The target is an EVE domain-containing protein from a Candidatus Saccharibacteria bacterium.

Target sequence: MEYWLVKADPETDYSIDDLKRDKHTVWDGVHNFAAIGHIKRMNPGDFVYIYHSQKAKSIVGMAEVSGNPFENHDDPRPSWAVELTFVKKTRPVTLQDIKNEPICADWQLVRNSRLSVMPVPRSVNTWLEQQTAESD

Starting nanobody, numbered sequentially along its chain: QVQLQESGGGLVQAGGSLRLSCVASGRTDNLKTMVWFRQAPGKERKFVAAILDEYTNYAESVKGRFTISRDNAKNTVHLQMNSLKPEDTAVYYCHSVDTGTLEKYWGKGTQVTVSS

In silico complex, binder last:
């Protein structure tokens, strides 16, 4: 079982509250070649952290991969998509919190600000679980 | 320690109705979102409907025909399936993720067969 992170702009695209309202969505609109490569490696049952980009710059919740990734032929650009089902909101874990944590130093979220889909290394996920287990 | 058990499947003629139930037992306090999936022979498992609190969502193919509901006192989720079509033939599975432990739970499934 793997953990992933996906980014969305909560004001112009899609928020954790939208995902909570919808329960289930198709996560699409991904065109970056590296991000597409990560989507293609997802499996049903994997977990996905939802990261709000722009001003928020925070992990704010989790979803479950609920279907096999598929090529989105309706998109005029090469694209892949995946179905996500809402799991929970969490307290925000900010990008600054993540940058201050040495175990996260080599994580792509820290090292590659333009990447919108990425794996979460096991060591990073152990820390994130501790941070998000304090949610109320 | 958590078990989900579906019931209510069967054989029905096209245009008919069935009501599925999913009973949750064990430590169920953190089973927040409850989801129905279905899997037709040789196909991938697909989302059907979900409920969280009073809010619901449905796959486009079942909107207007299926209704998901939840009775928290009985730890039971229902799927009322009306105007059934042969394309609805599948094994129907109940699913949830414990929000505290992230453990995933699936029922064993219940067969729905819609004859033309």
């Amino acid at each position: 079982m793997e953990y992933w992170l996906v980014k969305a702009d909560p004001e112009t695209d899609y928020s954790i509250d939208d995902l909570k309202r919808d329960k289930h969505t198709v996560w699409d609109g991904v065109h970056n070649f590296a991000a597409i490569g990560h989507i293609k490696r997802m499996n049903p049952g994997d977990f996905v952290y939802i990261y709000h980009s722009q001003k928020a710059k925070s992990i704010v919740g989790m979803a479950e991969v609920s279907g096999n990734p598929f090529e989105n032929h309706d998109d005029p650009r090469p694209s892949w998509a995946v179905e996500l089902t809402f799991v929970k909101k969490t307290r925000p874990v900010t990008l600054q919190d993540i940058k201050n944590e040495p175990i996260c130093a080599d994580w792509q979220l820290v090292r590659n600000s333009r990447l919108s889909v990425m794996p979460v290394p096991r060591s990073v996920n152990t820390w994130l679980e501790q941070q998000t287990a304090e949610s109320d | 320690q958590v078990q989900l058990q579906e019931s209510g499947g069967g054989l029905v003629q096209a245009g008919g109705s069935l009501r599925l139930s999913c009973v949750a037992s064990g430590r169920t306090d953190n089973l927040k979102t409850m989801v129905w999936f279905r899997q037709a022979p040789g196909k991938e498992r697909k989302f059907v409907a979900a409920i969280l609190d009073e809010y619901t969502n449905y796959a486009e193919s079942v909107k207007g025909r299926f209704t998901i509901s939840r009775d928290n006192a009985k730890n039971t989720v229902h799927l009322q399936m009306n105007s059934l079509k042969p394309e609805d033939t599948a094994v129907y599975y109940c699913h949830s993720v414990d929000t505290g432990t992230l453990e995933k739970y699936w029922g064993k499934g219940t067969q729905v067969t819609v004859s033309s």

Every structure and outcome here is a computed prediction, with nothing measured in a lab.

The first trial is p.Thr99Tyr. In the binder's CDR3 loop, Thr99 rests against target Val87 and Lys88 and makes a backbone hydrogen bond to that lysine. Would this variant be preferred over the starting design for engaging the target?

No, the starting design is predicted to bind far better and remains the parent sequence, the one on which new swaps are made. The variant cannot be placed reliably on the target. Perhaps the large ring does not fit where the chains approach so closely.

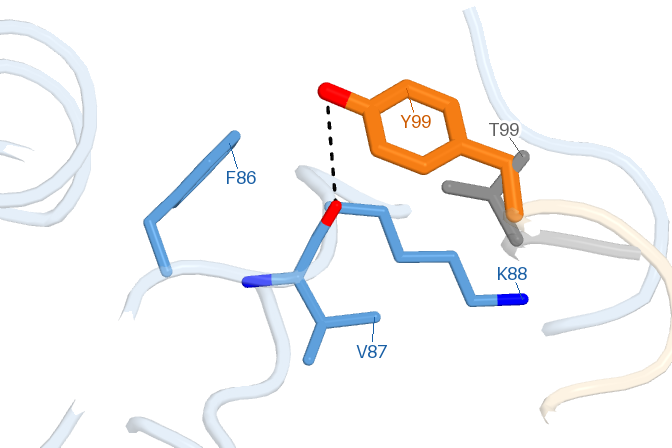
The p.Thr99Tyr swap, with the old side chain gray, the new one orange, and target Phe86, Val87 and Lys88 blue. Each close-up shows one of several predicted models, with close polar atoms joined by dashes; the text follows the consensus of the predictions, so the two can differ.

The swap p.Leu102Ala shortens a CDR3 leucine that lies against target Phe47 and Met62. Does it weaken or strengthen the modelled association?

It weakens it greatly, and no dependable bound arrangement emerges. Alanine is probably too short to cover these two hydrophobic side chains.

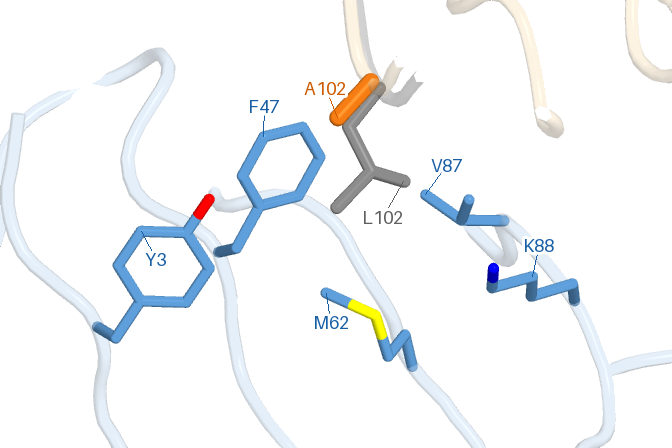
The p.Leu102Ala swap, with target Tyr3, Phe47, Met62, Val87 and Lys88.

Two CDR3 positions change in p.Gly100Arg/p.Lys104Met. Binder Gly100 has no consistent contact, while Lys104 touches target Gly45 and Phe47 and hydrogen bonds to the Gly45 backbone. Could the pair give the binder a tighter hold?

Yes, the predicted hold is tighter, and this becomes the parent sequence. Met104 gives up the hydrogen bond but meets target Gly45, Phe47 and Glu64, and binder Val97 now reaches target Val87. Arg100 finds no lasting partner. An uncharged chain may suit the surface around target Phe47, but neither swap can be credited alone.

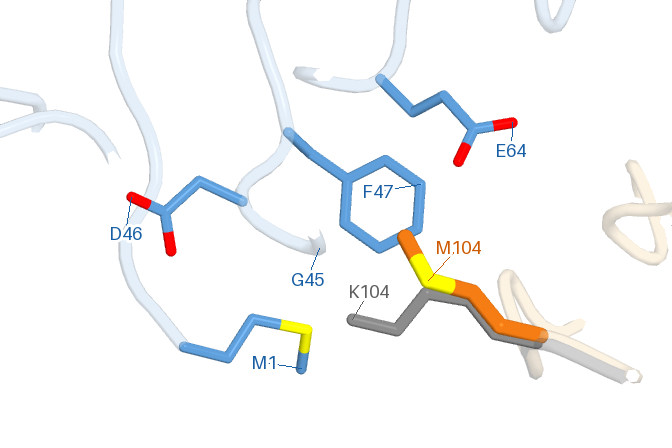
The p.Lys104Met swap, with target Gly45, Asp46, Phe47 and Glu64.

In CDR2, p.Thr56Ala trims a residue that only grazes target Lys23. Would replacing the parent sequence with this variant improve our hit?

Yes, it is a predicted improvement, and Ala56 is carried forward. Alanine brushes the same lysine just as lightly, so the contacts do not explain the gain.

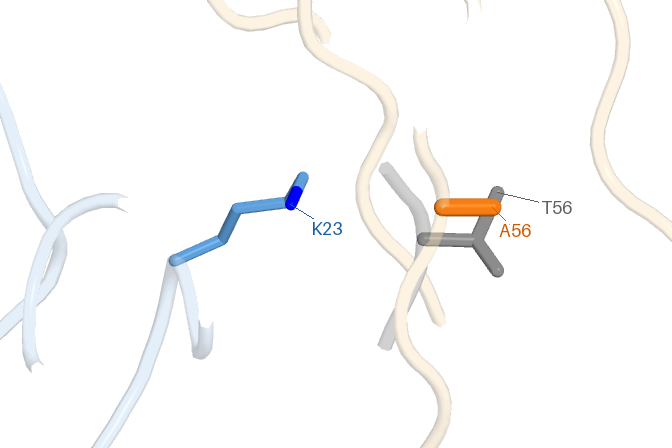
The p.Thr56Ala swap beside target Lys23.

With p.Thr99Ser, the binder threonine that sits against target Val87 and Lys88 is replaced by serine. Can you tell whether this improves affinity?

Predicted affinity drops. Serine keeps both the backbone hydrogen bond and the contact with target Lys88, but no longer touches Val87. Taken with the tyrosine result, this suggests a snug site where threonine's methyl group is useful and a ring is too much.

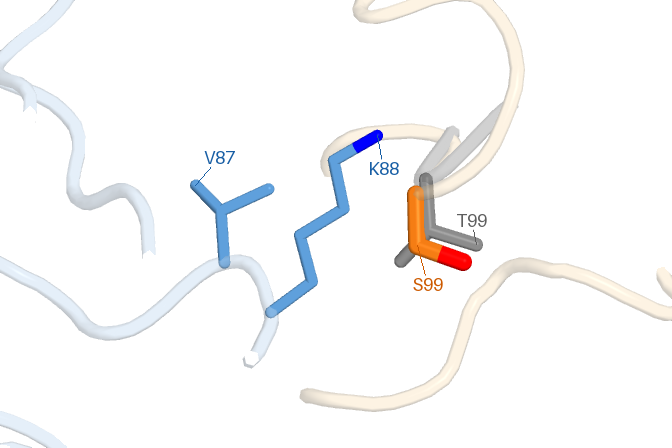
The p.Thr99Ser swap, with target Val87 and Lys88.

Consider p.Leu52Pro/p.Val97Tyr. Leu52 in CDR2 contacts target Lys20, Lys23 and Phe86, and Val97 in CDR3 contacts target Phe47 and Val87. Does the pair reduce the binder's affinity?

Yes, computed affinity falls sharply, with no trustworthy complex to inspect. Proline could distort the loop and tyrosine could crowd its neighbours, so either or both may be responsible.

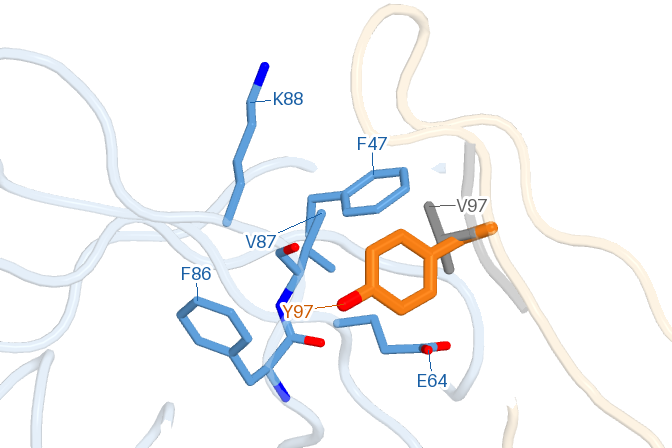
The p.Val97Tyr swap laid onto the parent's pose, with target Phe47, Glu64, Phe86 and Val87.

In CDR1, p.Val35Leu lengthens a side chain that makes only glancing contact with target Thr85. Would this variant be preferred over the parent sequence?

No, the parent is predicted to bind far better, and the variant's position on the target is uncertain. So faint a contact hardly explains the loss. Valine's compact, branched shape may instead support the nanobody's own structure beneath the binding surface.

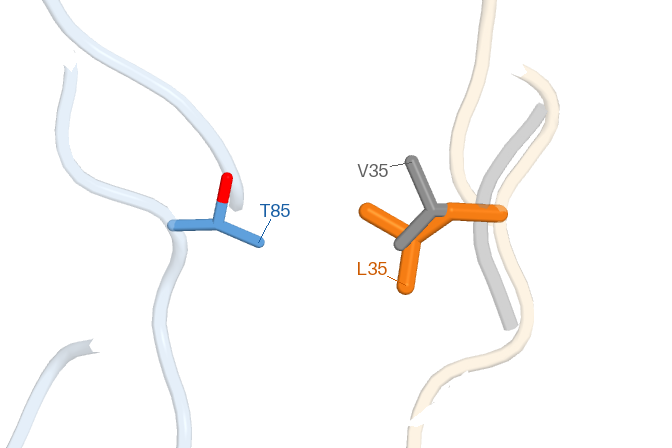
The p.Val35Leu swap laid onto the parent's pose, with target Thr85.

The swap p.Ala50Ser adds a hydroxyl to a CDR2 alanine nestled against target Lys23. Does it weaken or strengthen the association?

It weakens the predicted association greatly. Ser50 only skims that lysine, although binder Asn57 gains contact with it. Lysine has a long hydrocarbon stem below its charged tip, and a plain methyl group probably suits that stem better than a polar hydroxyl does.

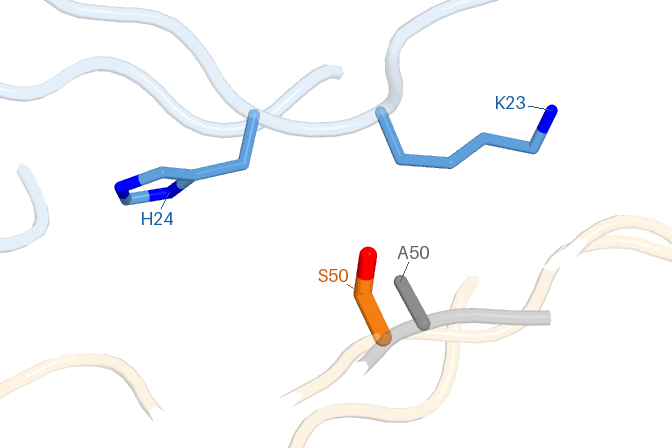
The p.Ala50Ser swap, with target Lys23 and His24.

Both swaps in p.Leu52Tyr/p.Ala56Glu fall in CDR2, where Leu52 leans on target Lys20, Lys23 and Phe86, and Ala56 just brushes Lys23. Could they give a tighter hold?

No, the modelled hold is much looser. Tyr52 keeps both target lysines but loses Phe86, and Glu56 makes no stable contact despite the positive charges nearby. Lost hydrophobic contact and an unpartnered charge are both plausible costs, which this trial cannot separate.

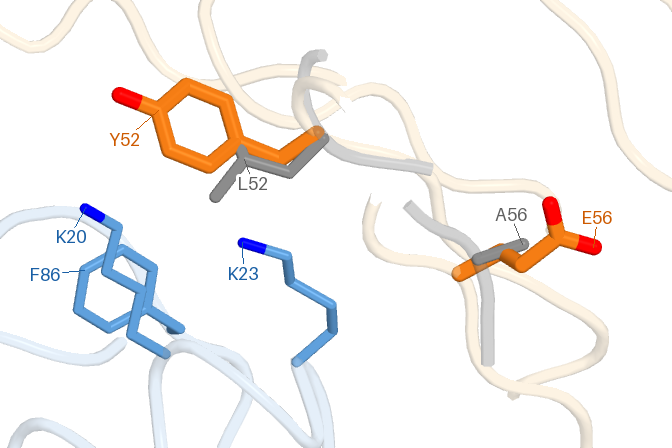
The p.Leu52Tyr/p.Ala56Glu swaps, with target Lys20, Lys23 and Phe86.

The trial p.Lys32Ile/p.Ala56Thr replaces a CDR1 lysine that has no regular target partner and restores threonine at binder position 56, on the fringe of target Lys23. Would adopting it improve our hit?

No, it is a large predicted setback. Neither new residue keeps in touch with the target, so the contacts offer little explanation. Undoing the helpful alanine swap probably accounts for part of the loss, and Ile32 may add to it indirectly.

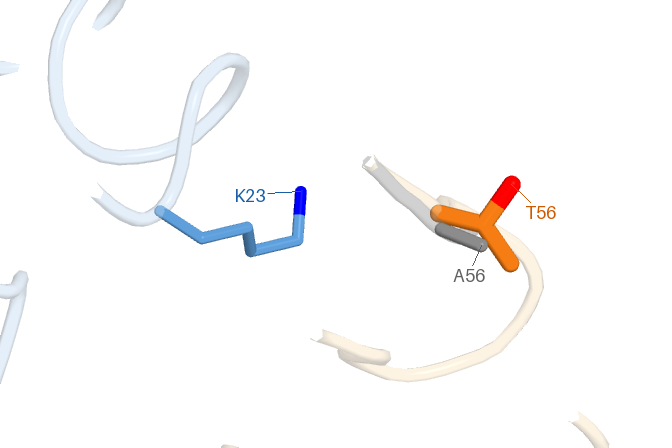
The p.Ala56Thr swap beside target Lys23.

Also in CDR1, p.Thr33Leu replaces a threonine that scarcely reaches target Phe86. Would you expect this to improve affinity?

Yes, predicted affinity improves, and Leu33 joins the parent sequence. It settles against target Lys23 and Phe86, while binder Leu52 gives up its own contact with that lysine. The longer, nonpolar side chain probably fills the space between the lysine stem and the aromatic ring.

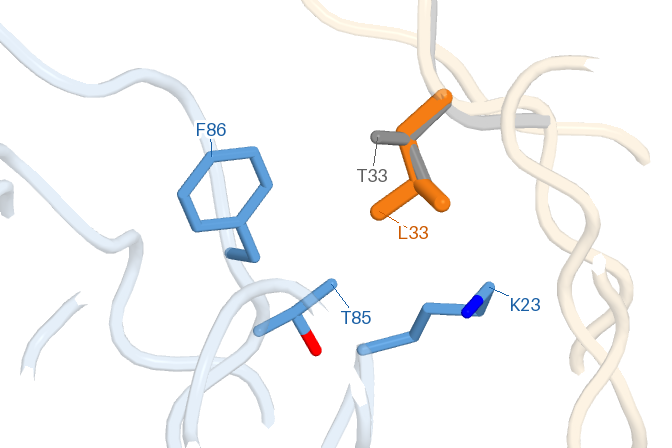
The p.Thr33Leu swap, with target Lys23, Thr85 and Phe86.

With p.Leu102Trp, a double ring replaces the binder leucine that covers target Phe47 and Met62. Does this reduce affinity?

Yes, it is predicted to reduce it greatly, and no convincing binding arrangement appears. Since alanine also fares badly here, the patch seems to need a hydrophobic side chain of about leucine's size and shape.

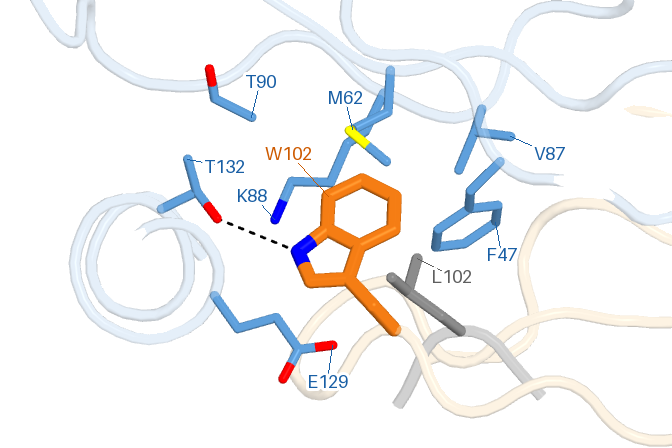
The p.Leu102Trp swap, with target residues including Phe47, Met62, Val87 and Lys88.

In p.Leu52Ala/p.Val97Leu, one side chain shrinks and another grows. Binder Leu52 now touches target Lys20 and Phe86, and binder Val97 touches target Phe47 and Val87. Would this variant be preferred for engaging the target?

No, the parent sequence is expected to bind far better, and the variant's contacts cannot be read with confidence. A gap at position 52, crowding at 97, or both could be the cause.

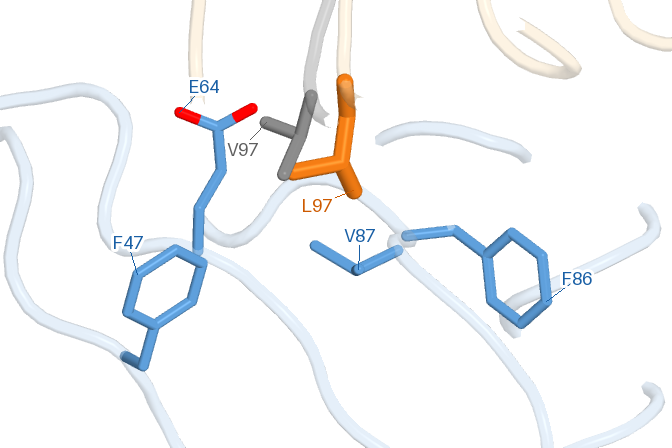
The p.Val97Leu swap laid onto the parent's pose, with target Phe47, Glu64, Phe86 and Val87.

The pair p.Leu52Val/p.Ala56Thr shortens the binder leucine beside target Lys20 and Phe86 and enlarges the alanine that grazes target Lys23. Does it weaken or strengthen the association?

It weakens the computed association greatly, leaving no reliable placement. Valine may not reach as far as the site requires, but threonine at 56 is already disfavored, so valine cannot take all the blame.

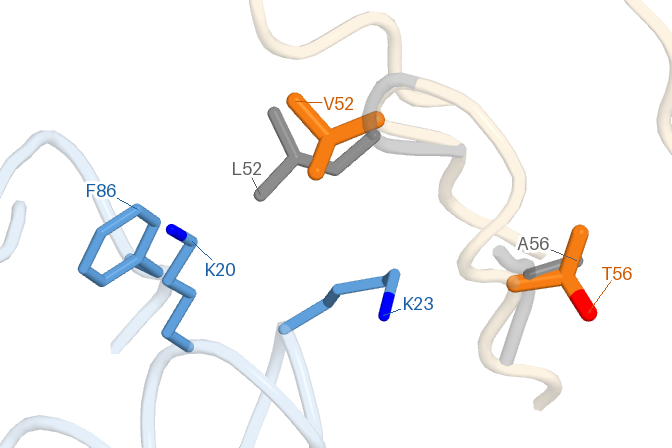
The p.Leu52Val/p.Ala56Thr swaps laid onto the parent's pose, with target Lys20, Lys23 and Phe86.

The swap p.Met104Ala cuts back the CDR3 methionine lying across target Gly45, Phe47 and Glu64. Could it give the binder a tighter hold?

No, the predicted hold stays similar, and the parent sequence is kept. Ala104 makes only slight contact with target Glu64, and binder His95 no longer presses against that glutamate, while binder Arg100 gains a salt bridge to target Asp136. The bridge may offset the losses, or the methionine's contacts may simply matter little.

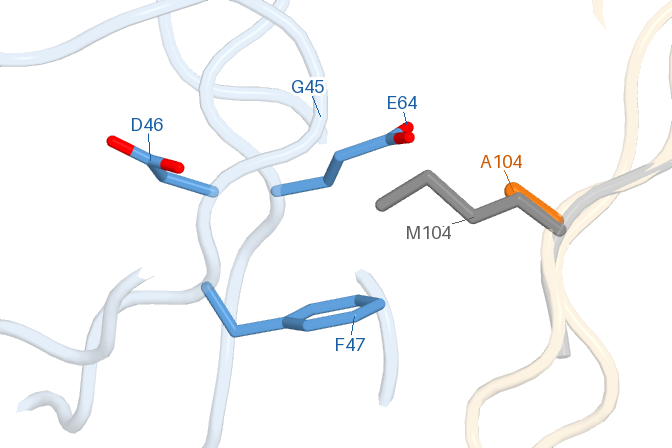
The p.Met104Ala swap, with target Gly45, Asp46, Phe47 and Glu64.

The best design overall carries p.Thr33Leu/p.Thr56Ala/p.Gly100Arg/p.Lys104Met. Its interface is modelled with confidence, and it is predicted to bind far better than the starting nanobody.

Final sequence: QVQLQESGGGLVQAGGSLRLSCVASGRTDNLKLMVWFRQAPGKERKFVAAILDEYANYAESVKGRFTISRDNAKNTVHLQMNSLKPEDTAVYYCHSVDTRTLEMYWGKGTQVTVSS

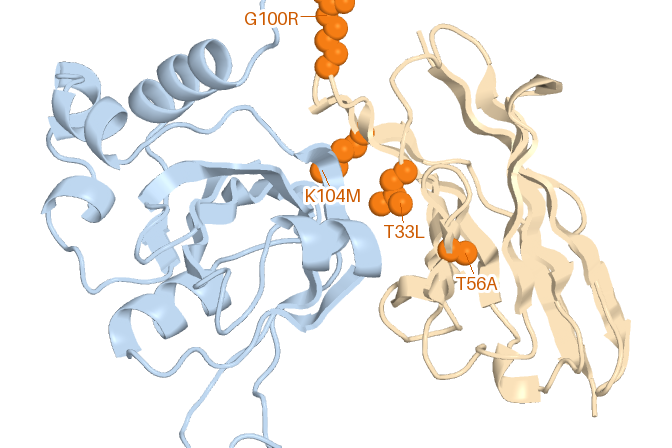
The whole final complex, with the target pale blue, the binder pale orange, and the side chains that differ from the start as orange spheres.

Against this target, the predictions favor closely fitted, mostly nonpolar side chains on two patches. On one, binder Val97 and Leu102 cover target Phe47, Met62 and Val87, while binder Thr99, preferred over serine and tyrosine, makes a backbone hydrogen bond to target Lys88. On the other, binder Leu33, Ala50 and Leu52 meet target Lys20, Lys23 and Phe86. The case for Leu52 and Val97 is less direct, since they change only in paired swaps.

Polar links accompany these patches: binder Glu44 to target Asn68, binder Lys46 to target Glu83, binder Asn57 to the backbone of target Asp22, and binder His95 to target Glu64. The nanobody's framework also sets Phe37 against target Ser66 and its own Phe47 against target His24. No trial tests these binder positions.

The predictions also favor alanine at binder position 56 and valine at 35, though both are marginal contacts, and accept either methionine or alanine at 104. They argue against bulky rings at 99 or 102, shrinking either of those residues, and adding a hydroxyl at 50. Extra hydrophobic reach is favored where there appears to be room for it, as at position 33.